Redesigning a nanobody against a ComF family protein

The target was a ComF family protein from Rikenellaceae, or possibly one domain of it. Its site centered on a loop running off the end of a helix, with a second helix alongside.

Target sequence: MSILSDIIADVRSLVVPRSCPICGGPMPRGQTVVCTACEATAPLTMLWEERANAMHERFWGLLPVEEASALLWYVEGSPWRDAVHRFKYAGRWLSAYDLGRWYGALLRESGAYADVDVIIPVPLHWRRRLWRGYNQAEYLAEGMAREMGLEVDRHSLCRHRYNASQTSQSHADRWDNVEGIFRVRNGKALENKHILLVDDVFTTGATIMSLGETILRAVPSARLSVAVLATTRRSLRLEP

Starting nanobody: EVQLVESGGGLVQAGGSLRLSCVASGITIEGSYMAWYRQPPGNERDWVATIWRDRTFYADSVKGRFTVSRDNAKNTLYLQMNSLEPEDTATYYCWDLFADIWGQGTLVTVSS

In silico complex, binder last:
């Protein structure tokens, strides 16, 4: 192996897109997230195309949400499942960021999210930050923010370590299985803002609803929209 | 003191109509996120309808039969219930998200 061959390989790696994070195949020029074949077969929900979609319906009677959508249907046995749950792979944990860029472009093109002011990733429970070292929702949000021309707010919201029984818990009964209590640290920054809350997976919606209720109680002038990387048809009551 | 007071419940024959009222005091309901819930005898409280600004949402079981509205000048939320069925028998509650307060409830009984 010659030194010239190493130099050529190094230069090529600087300008050539990496392999497709879904199938491992080559990335054609002009593709930045997934290859053309994977893009064509992606289990996209298309929920962003309708304001009163099945995910938005999950908030009816519970939380005032302007827009709600998910990028992908979670499909067991699909290579897209690994993309949703990917935590870290040697140099591949950027997949959440790349999927965020794709999602953000779709939301920008839809027009329904044009008046969003800020993106806020759902705060990760502190115990899980110690194990993972990162919040997948933060990388998703950064990719979306880049394409939507928005800033990511990582500081105005936090998640406490536990639910204190001596604090007023007038809403604790509404949101089963939510570990910890959310808090607004900088309500001033959120006044009159249209906030896009971002998370990786939507199931019952309890986490989003608890966070959203906390925000609106502290900052009644705020407006909320929700975007998640993945959900299931069962979670949206489209299947038994 | 913040308070929601429901009224307009009663006994009605199947196919009939009722209008429920929810009068708010201590808060302004204009633009607020407010909902009607109902609790059938021996069952859990179920969501019925929501009003938020100029948007309304309905549970599938009442869609097309019930209409939620509000009169900002009277600070009052309404639920117009048409084509009532025995399954609509319940205590009906109004709720305001921002105040996190429930009314006392008003009983609706639909006889067959």
């Amino acid at each position: 192996m010659s030194i010239l061959s190493d130099i050529i390989a190094d230069v090529r790696s600087l300008v050539v897109p990496r392999s497709c994070p879904i199938c491992g195949g080559p990335m054609p020029r002009g593709q930045t997230v997934v290859c053309t074949a994977c893009e064509a077969t992606a289990p996209l929900t298309m929920l962003w195309e309708e304001r009163a979609n099945a995910m938005h319906e999950r908030f009816w009677g519970l939380l005032p949400v302007e827009e709600a959508s998910a990028l992908l249907w979670y499909v067991e046995g699909s290579p897209w499942r690994d993309a949703v749950h990917r935590f870290k792979y040697a140099g591949r944990w950027l997949s959440a960021y790349d999927l965020g860029r794709w999602y953000g472009a779709l939301l920008r093109e839809s027009g329904a999210y044009a008046d969003v002011d800020v993106i806020i990733p759902v705060p990760l429970h502190w115990r899980r930050r110690l194990w993972r070292g990162y919040n997948q929702a933060e990388y998703l949000a950064e990719g979306m923010a880049r394409e939507m021309g928005l800033e990511v707010d990582r500081h105005s919201l936090c998640r406490h370590r536990y639910n204190a029984s001596q604090t007023s818990q007038s809403h604790a009964d509404r949101w089963d299985n939510v570990e910890g209590i959310f808090r607004v640290r900088n309500g001033k920054a959120l006044e009159n803002k249209h906030i896009l809350l971002v998370d990786d997976v939507f199931t019952t919606g309890a986490t989003i609803m608890s966070l959203g209720e906390t925000i609106l109680r502290a900052v009644p002038s705020a407006r909320l929209s929700v975007a998640v990387l993945a959900t299931t048809r069962r979670s949206l009551r489209l299947e038994p | 003191e913040v308070q929601l007071v429901e009224s307009g419940g009663g006994l009605v024959q199947a196919g009939g109509s009722l209008r429920l009222s929810c009068v708010a005091s201590g808060i302004t309901i204009e633009g607020s996120y407010m909902a009607w819930y109902r609790q059938p005898p021996g069952n859990e409280r179920d969501w019925v309808a929501t009003i938020w600004r100029d948007r309304t949402f309905y549970a599938d079981s009442v869609k097309g039969r019930f209409t939620v509205s509000r009169d900002n000048a009277k600070n009052t939320l309404y639920l117009q219930m048409n084509s009532l069925e025995p399954e609509d028998t319940a205590t009906y509650y109004c709720w305001d998200l921002f105040a996190d307060i429930w009314g006392q409830g008003t009983l609706v009984t639909v006889s067959s």

Numbering runs sequentially along each chain, with no antibody scheme. All structures and outcomes here were computed, with each change judged from a predicted interface and nothing measured.

On the target, H56 and W60 sat in the first helix, G61 through E66 formed the loop, and E213, L216 and R217 lay in the second helix. Each round altered the incumbent, the best design so far.

Round 1 tried T50Y in CDR2, and as a result much of the predicted affinity was lost. The threonine had hydrogen bonded to the backbone of target G61, whereas the tyrosine variant had no reliable pose. The large ring probably lacked room so close to the loop.

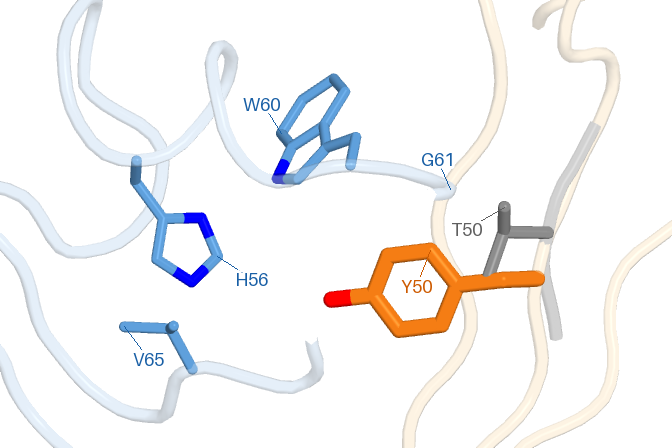
T50Y near target H56, W60, G61 and V65, with the old side chain gray, the new one orange and target residues blue. Dashes in these pictures mark polar contacts in a single prediction; the text follows the consensus of the predictions, so the two can differ.

Round 2 changed CDR3 with W95H, and the modelled hold on the target became tighter. The tryptophan had only grazed target G61, L62 and R174, and the histidine made no lasting contact. Elsewhere, binder R55 gained a hydrogen bond to the backbone of target E66 and binder F98 settled against target P64, while binder Y33, T50 and L97 each lost a hydrogen bond. Removing bulk may have let the nanobody reseat itself. This became the incumbent.

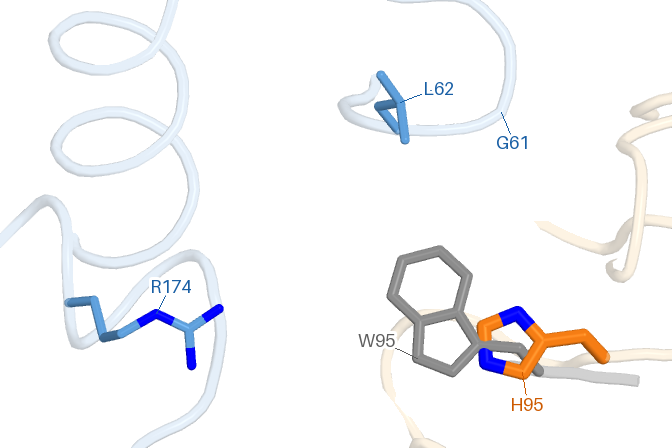
W95H beside target G61, L62 and R174.

What F57D did in round 3 was weaken predicted binding severely. This CDR2 phenylalanine had rested against target H56 and W60, and with aspartate no dependable complex emerged. A small, charged group is presumably a poor substitute for a ring lying against other rings.

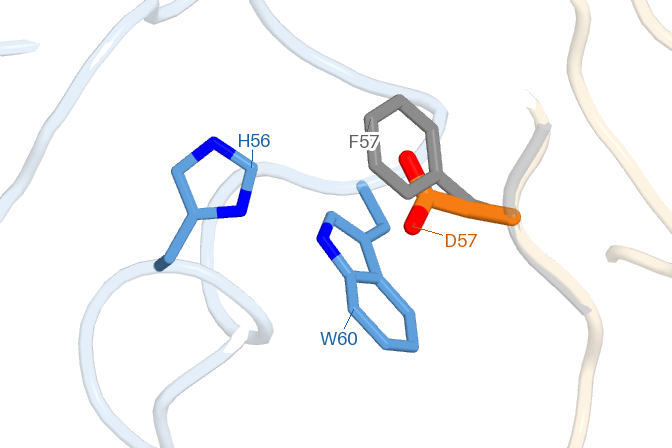
F57D, overlaid on the earlier pose, with target H56 and W60.

With D100R in round 4, predicted recognition continued essentially unaltered. The CDR3 aspartate had no persistent contact in the incumbent. Arginine lay against target R217 but also brought two positive charges together, so packing and repulsion may have cancelled. The incumbent stayed.

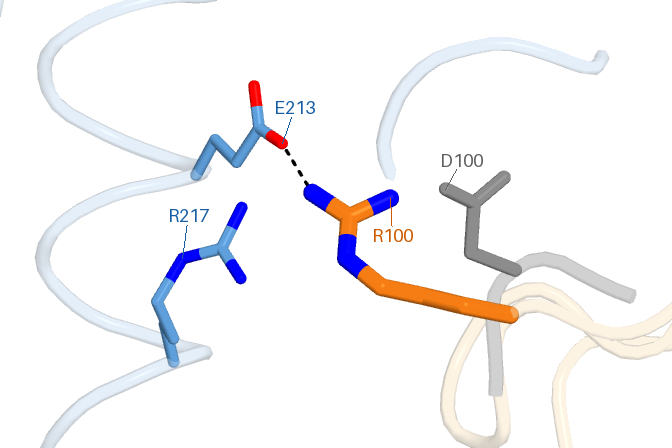
D100R near target E213 and R217.

Round 5 combined Y33Q, R55E and F98A, and expected affinity fell sharply as a result. Binder Y33, in CDR1, had hydrogen bonded to the backbone of target F59 and G61 and packed along G61, L63 and P64. Binder F98 had touched target P64 and L216, and binder R55 had bonded to the target backbone despite sitting near the like-charged R51. The variant could not be placed with confidence. Losing two rings was a plausible cause, but no single change could be blamed.

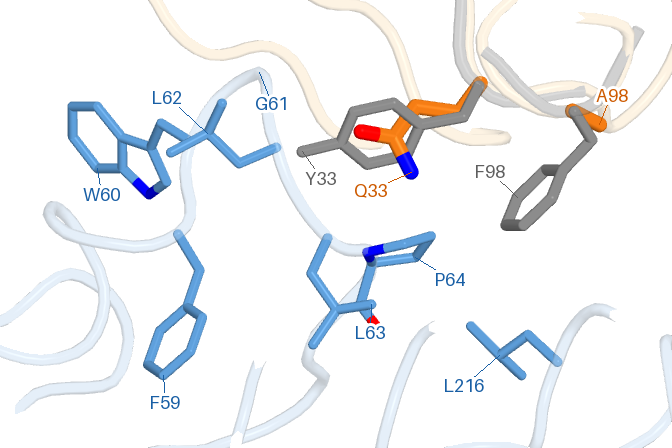
Y33Q and F98A, overlaid on the earlier pose, with target F59 through P64 and L216.

Round 6 made Y33I alone, and the computed hold was far looser. No trustworthy pose remained. Isoleucine is hydrophobic but has neither tyrosine's flat face nor its hydroxyl, so greasiness alone seemed insufficient against the target loop.

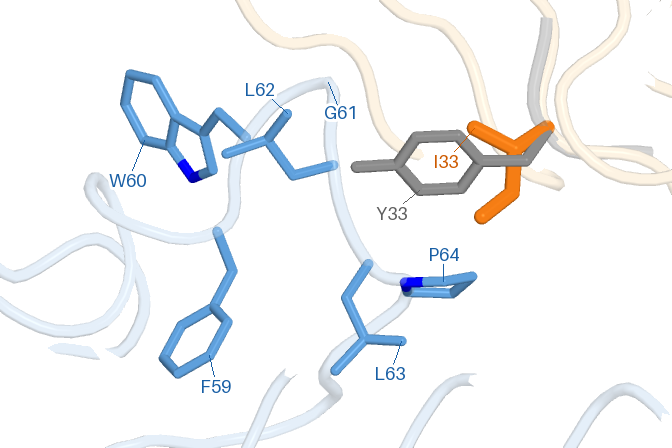
Y33I, overlaid on the earlier pose, with target F59 through P64.

In round 7, F57L greatly weakened predicted binding. Leucine kept the position nonpolar, yet the fit against target H56 and W60 gave way to an uncertain pose. That suggested a need for the ring's size or shape.

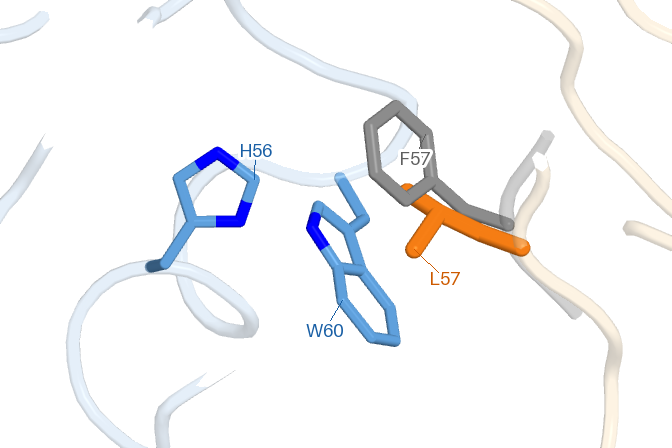
F57L beside target H56 and W60.

When round 8 brought together Y33L, F57I and F98I, modelled recognition deteriorated badly. Three rings that had covered the target's loop and both helices became aliphatic side chains, and no convincing arrangement was found. Their separate costs could not be untangled.

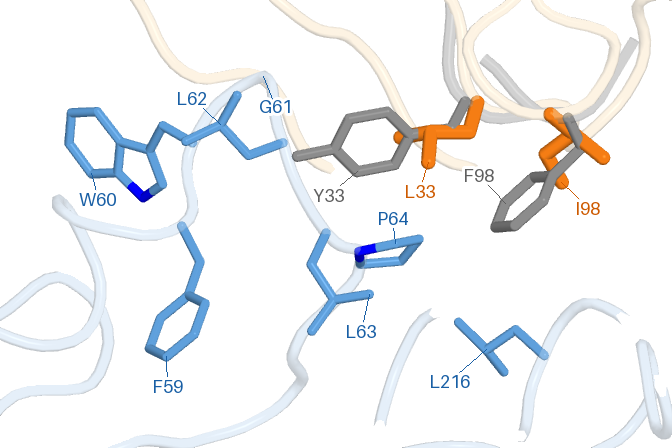
Y33L and F98I, overlaid on the earlier pose, with target F59 through P64 and L216.

As a result of F57N in round 9, predicted affinity dropped steeply, again without a settled pose. Charged, aliphatic and neutral polar replacements had now all failed opposite target H56 and W60, pointing to the missing aromatic ring as the common cause.

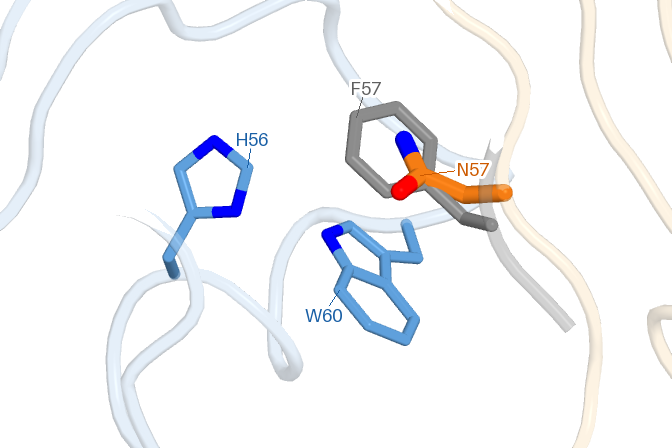
F57N beside target H56 and W60.

Round 10 introduced L97D in CDR3, and the expected hold loosened greatly. Leucine had packed against target P64, while the aspartate variant had no credible placement. Putting a charge against this nonpolar surface was probably costly.

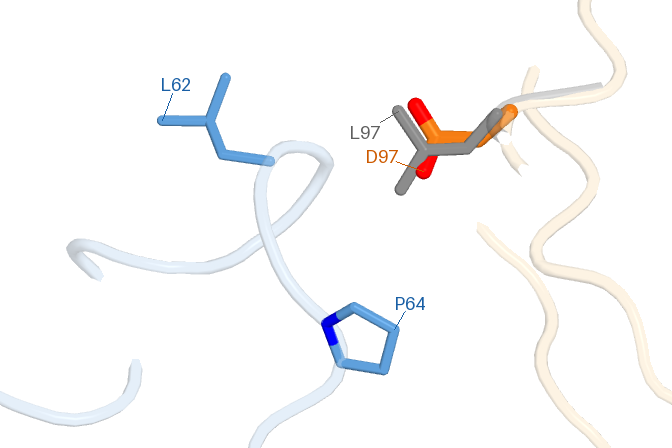
L97D, overlaid on the earlier pose, with target L62 and P64.

What L97I did in round 11 was weaken computed binding drastically, leaving the pose unresolved. The single leucine contact with target P64 hardly explained so large an effect from an isomer. Isoleucine branches nearer the backbone, which may have spoiled the fit.

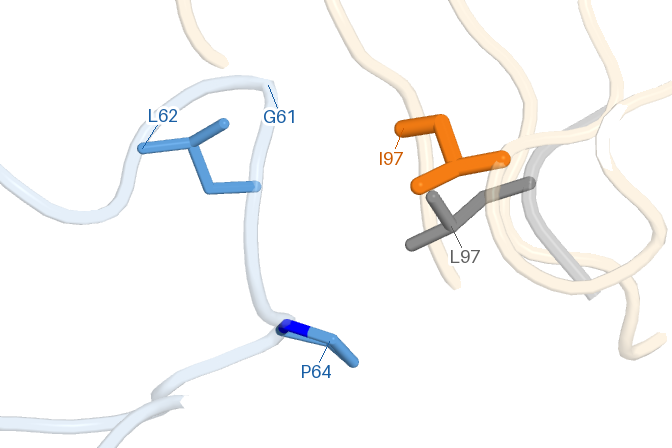
L97I near target G61, L62 and P64.

With Y33D, R55Q and Y58N in round 12, predicted recognition deteriorated sharply and no firm pose appeared. The changes removed the ring on the target loop, the arginine bonded to the backbone of target E66, and a CDR2 tyrosine that only brushed target W60. Round 6 made position 33 the likeliest culprit, though it was not isolated here.

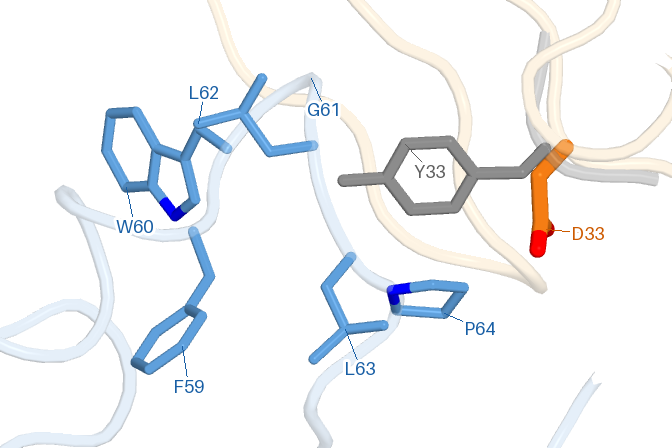
Y33D, overlaid on the earlier pose, with target F59 through P64.

Round 13 joined Y33F, F98Y and D100R, and predicted affinity was gained. Binder F33 gave up the tyrosine's hydrogen bonds but packed along the whole of target G61 through P64. Binder Y98 kept the contacts with target P64 and L216. Binder R100, still close to target R217, now formed a salt bridge with target E213, and binder T50 gained a hydrogen bond to the backbone of target W60. The credit belonged to the set, especially as D100R alone had made little difference. All three entered the incumbent.

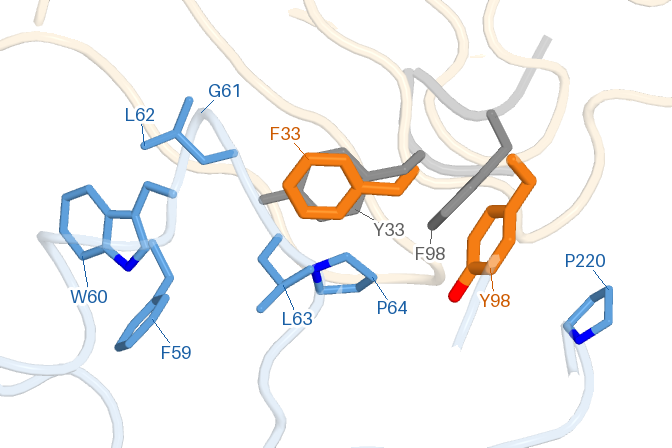
Y33F and F98Y with target F59 through P64 and P220.

Round 14 applied F33I, W52Y and R100E, and the modelled hold became much looser, with no reliable complex. Binder F33 lost its ring, the CDR2 tryptophan spanning target P64, V65 and E66 shrank, and an acid replaced the partner of target E213. Any of these could have hurt, although isoleucine at 33 had already fared poorly alone.

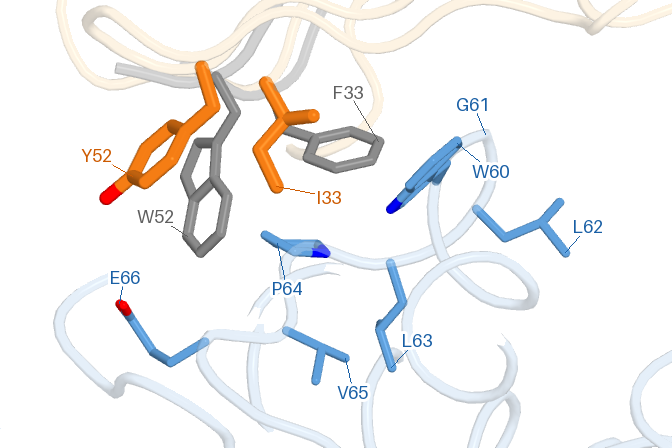
F33I and W52Y, overlaid on the earlier pose, with target W60 through E66.

In round 15, L97F strengthened predicted binding. Where leucine had reached only target P64, phenylalanine met L62, L63, P64 and L216, while binder Y98 let go of L216. The ring appeared to fill a nonpolar space between the target's loop and second helix, which would suit neither aspartate nor the shorter isoleucine. This became the incumbent.

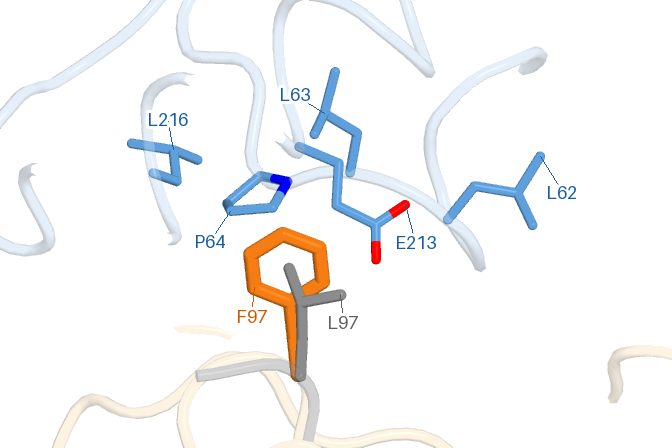
L97F among target L62, L63, P64, E213 and L216.

When T50S, F57I and Y98W were made in round 16, expected recognition deteriorated greatly and the pose was no longer dependable. Binder T50 had bonded to the backbone of target W60, binder F57 had lain on target H56 and W60, and binder Y98 on target P64 and P220. Losing the ring at 57 could have been enough, so the other two changes remained unjudged.

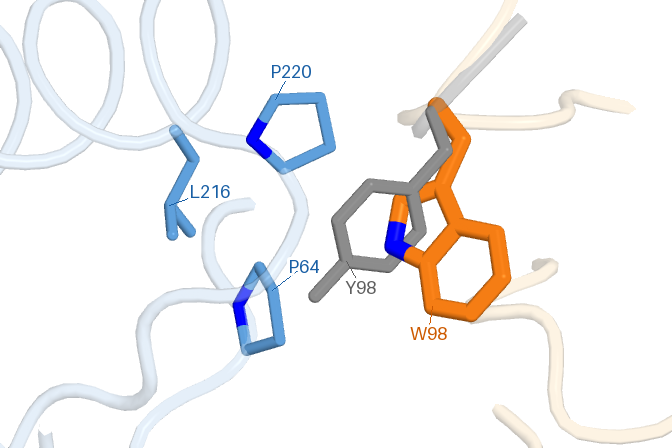
Y98W, overlaid on the earlier pose, with target P64, L216 and P220.

The best design overall came from round 15 and carried Y33F, W95H, L97F, F98Y and D100R. Its predicted binding was far better than that of the start, with a confidently modelled interface.

Final nanobody: EVQLVESGGGLVQAGGSLRLSCVASGITIEGSFMAWYRQPPGNERDWVATIWRDRTFYADSVKGRFTVSRDNAKNTLYLQMNSLEPEDTATYYCHDFYARIWGQGTLVTVSS

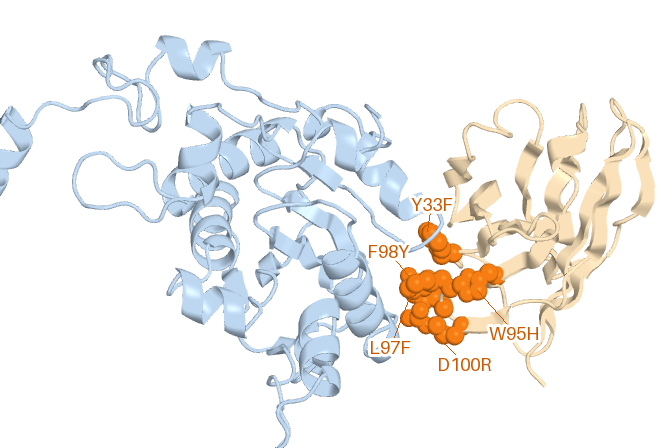
The final complex, with the target pale blue, the binder pale orange and the side chains that differ from the start as orange spheres.

For this target, the predictions favored aromatic rings around the loop at G61 through P64. Binder position 33 wanted a ring along that loop, with the hydroxyl dispensable in the combination tried. Position 57 wanted phenylalanine against target H56 and W60, and position 97 did best with phenylalanine bridging the loop and target L216. Histidine was preferred over tryptophan at 95, and threonine over tyrosine at 50.

Other contacts had less direct support. Binder W47 lay on target W60 and G61, binder W52 covered target P64 through E66, and binder Y98 met target P64 and P220. Binder Y37 hydrogen bonded to the loop backbone, while binder R53 and R100 paired with target E66 and E213, respectively. What the predictions argued against was replacing the rings at 33 or 57 with aliphatic or polar side chains, putting aspartate or isoleucine at 97, and crowding position 50.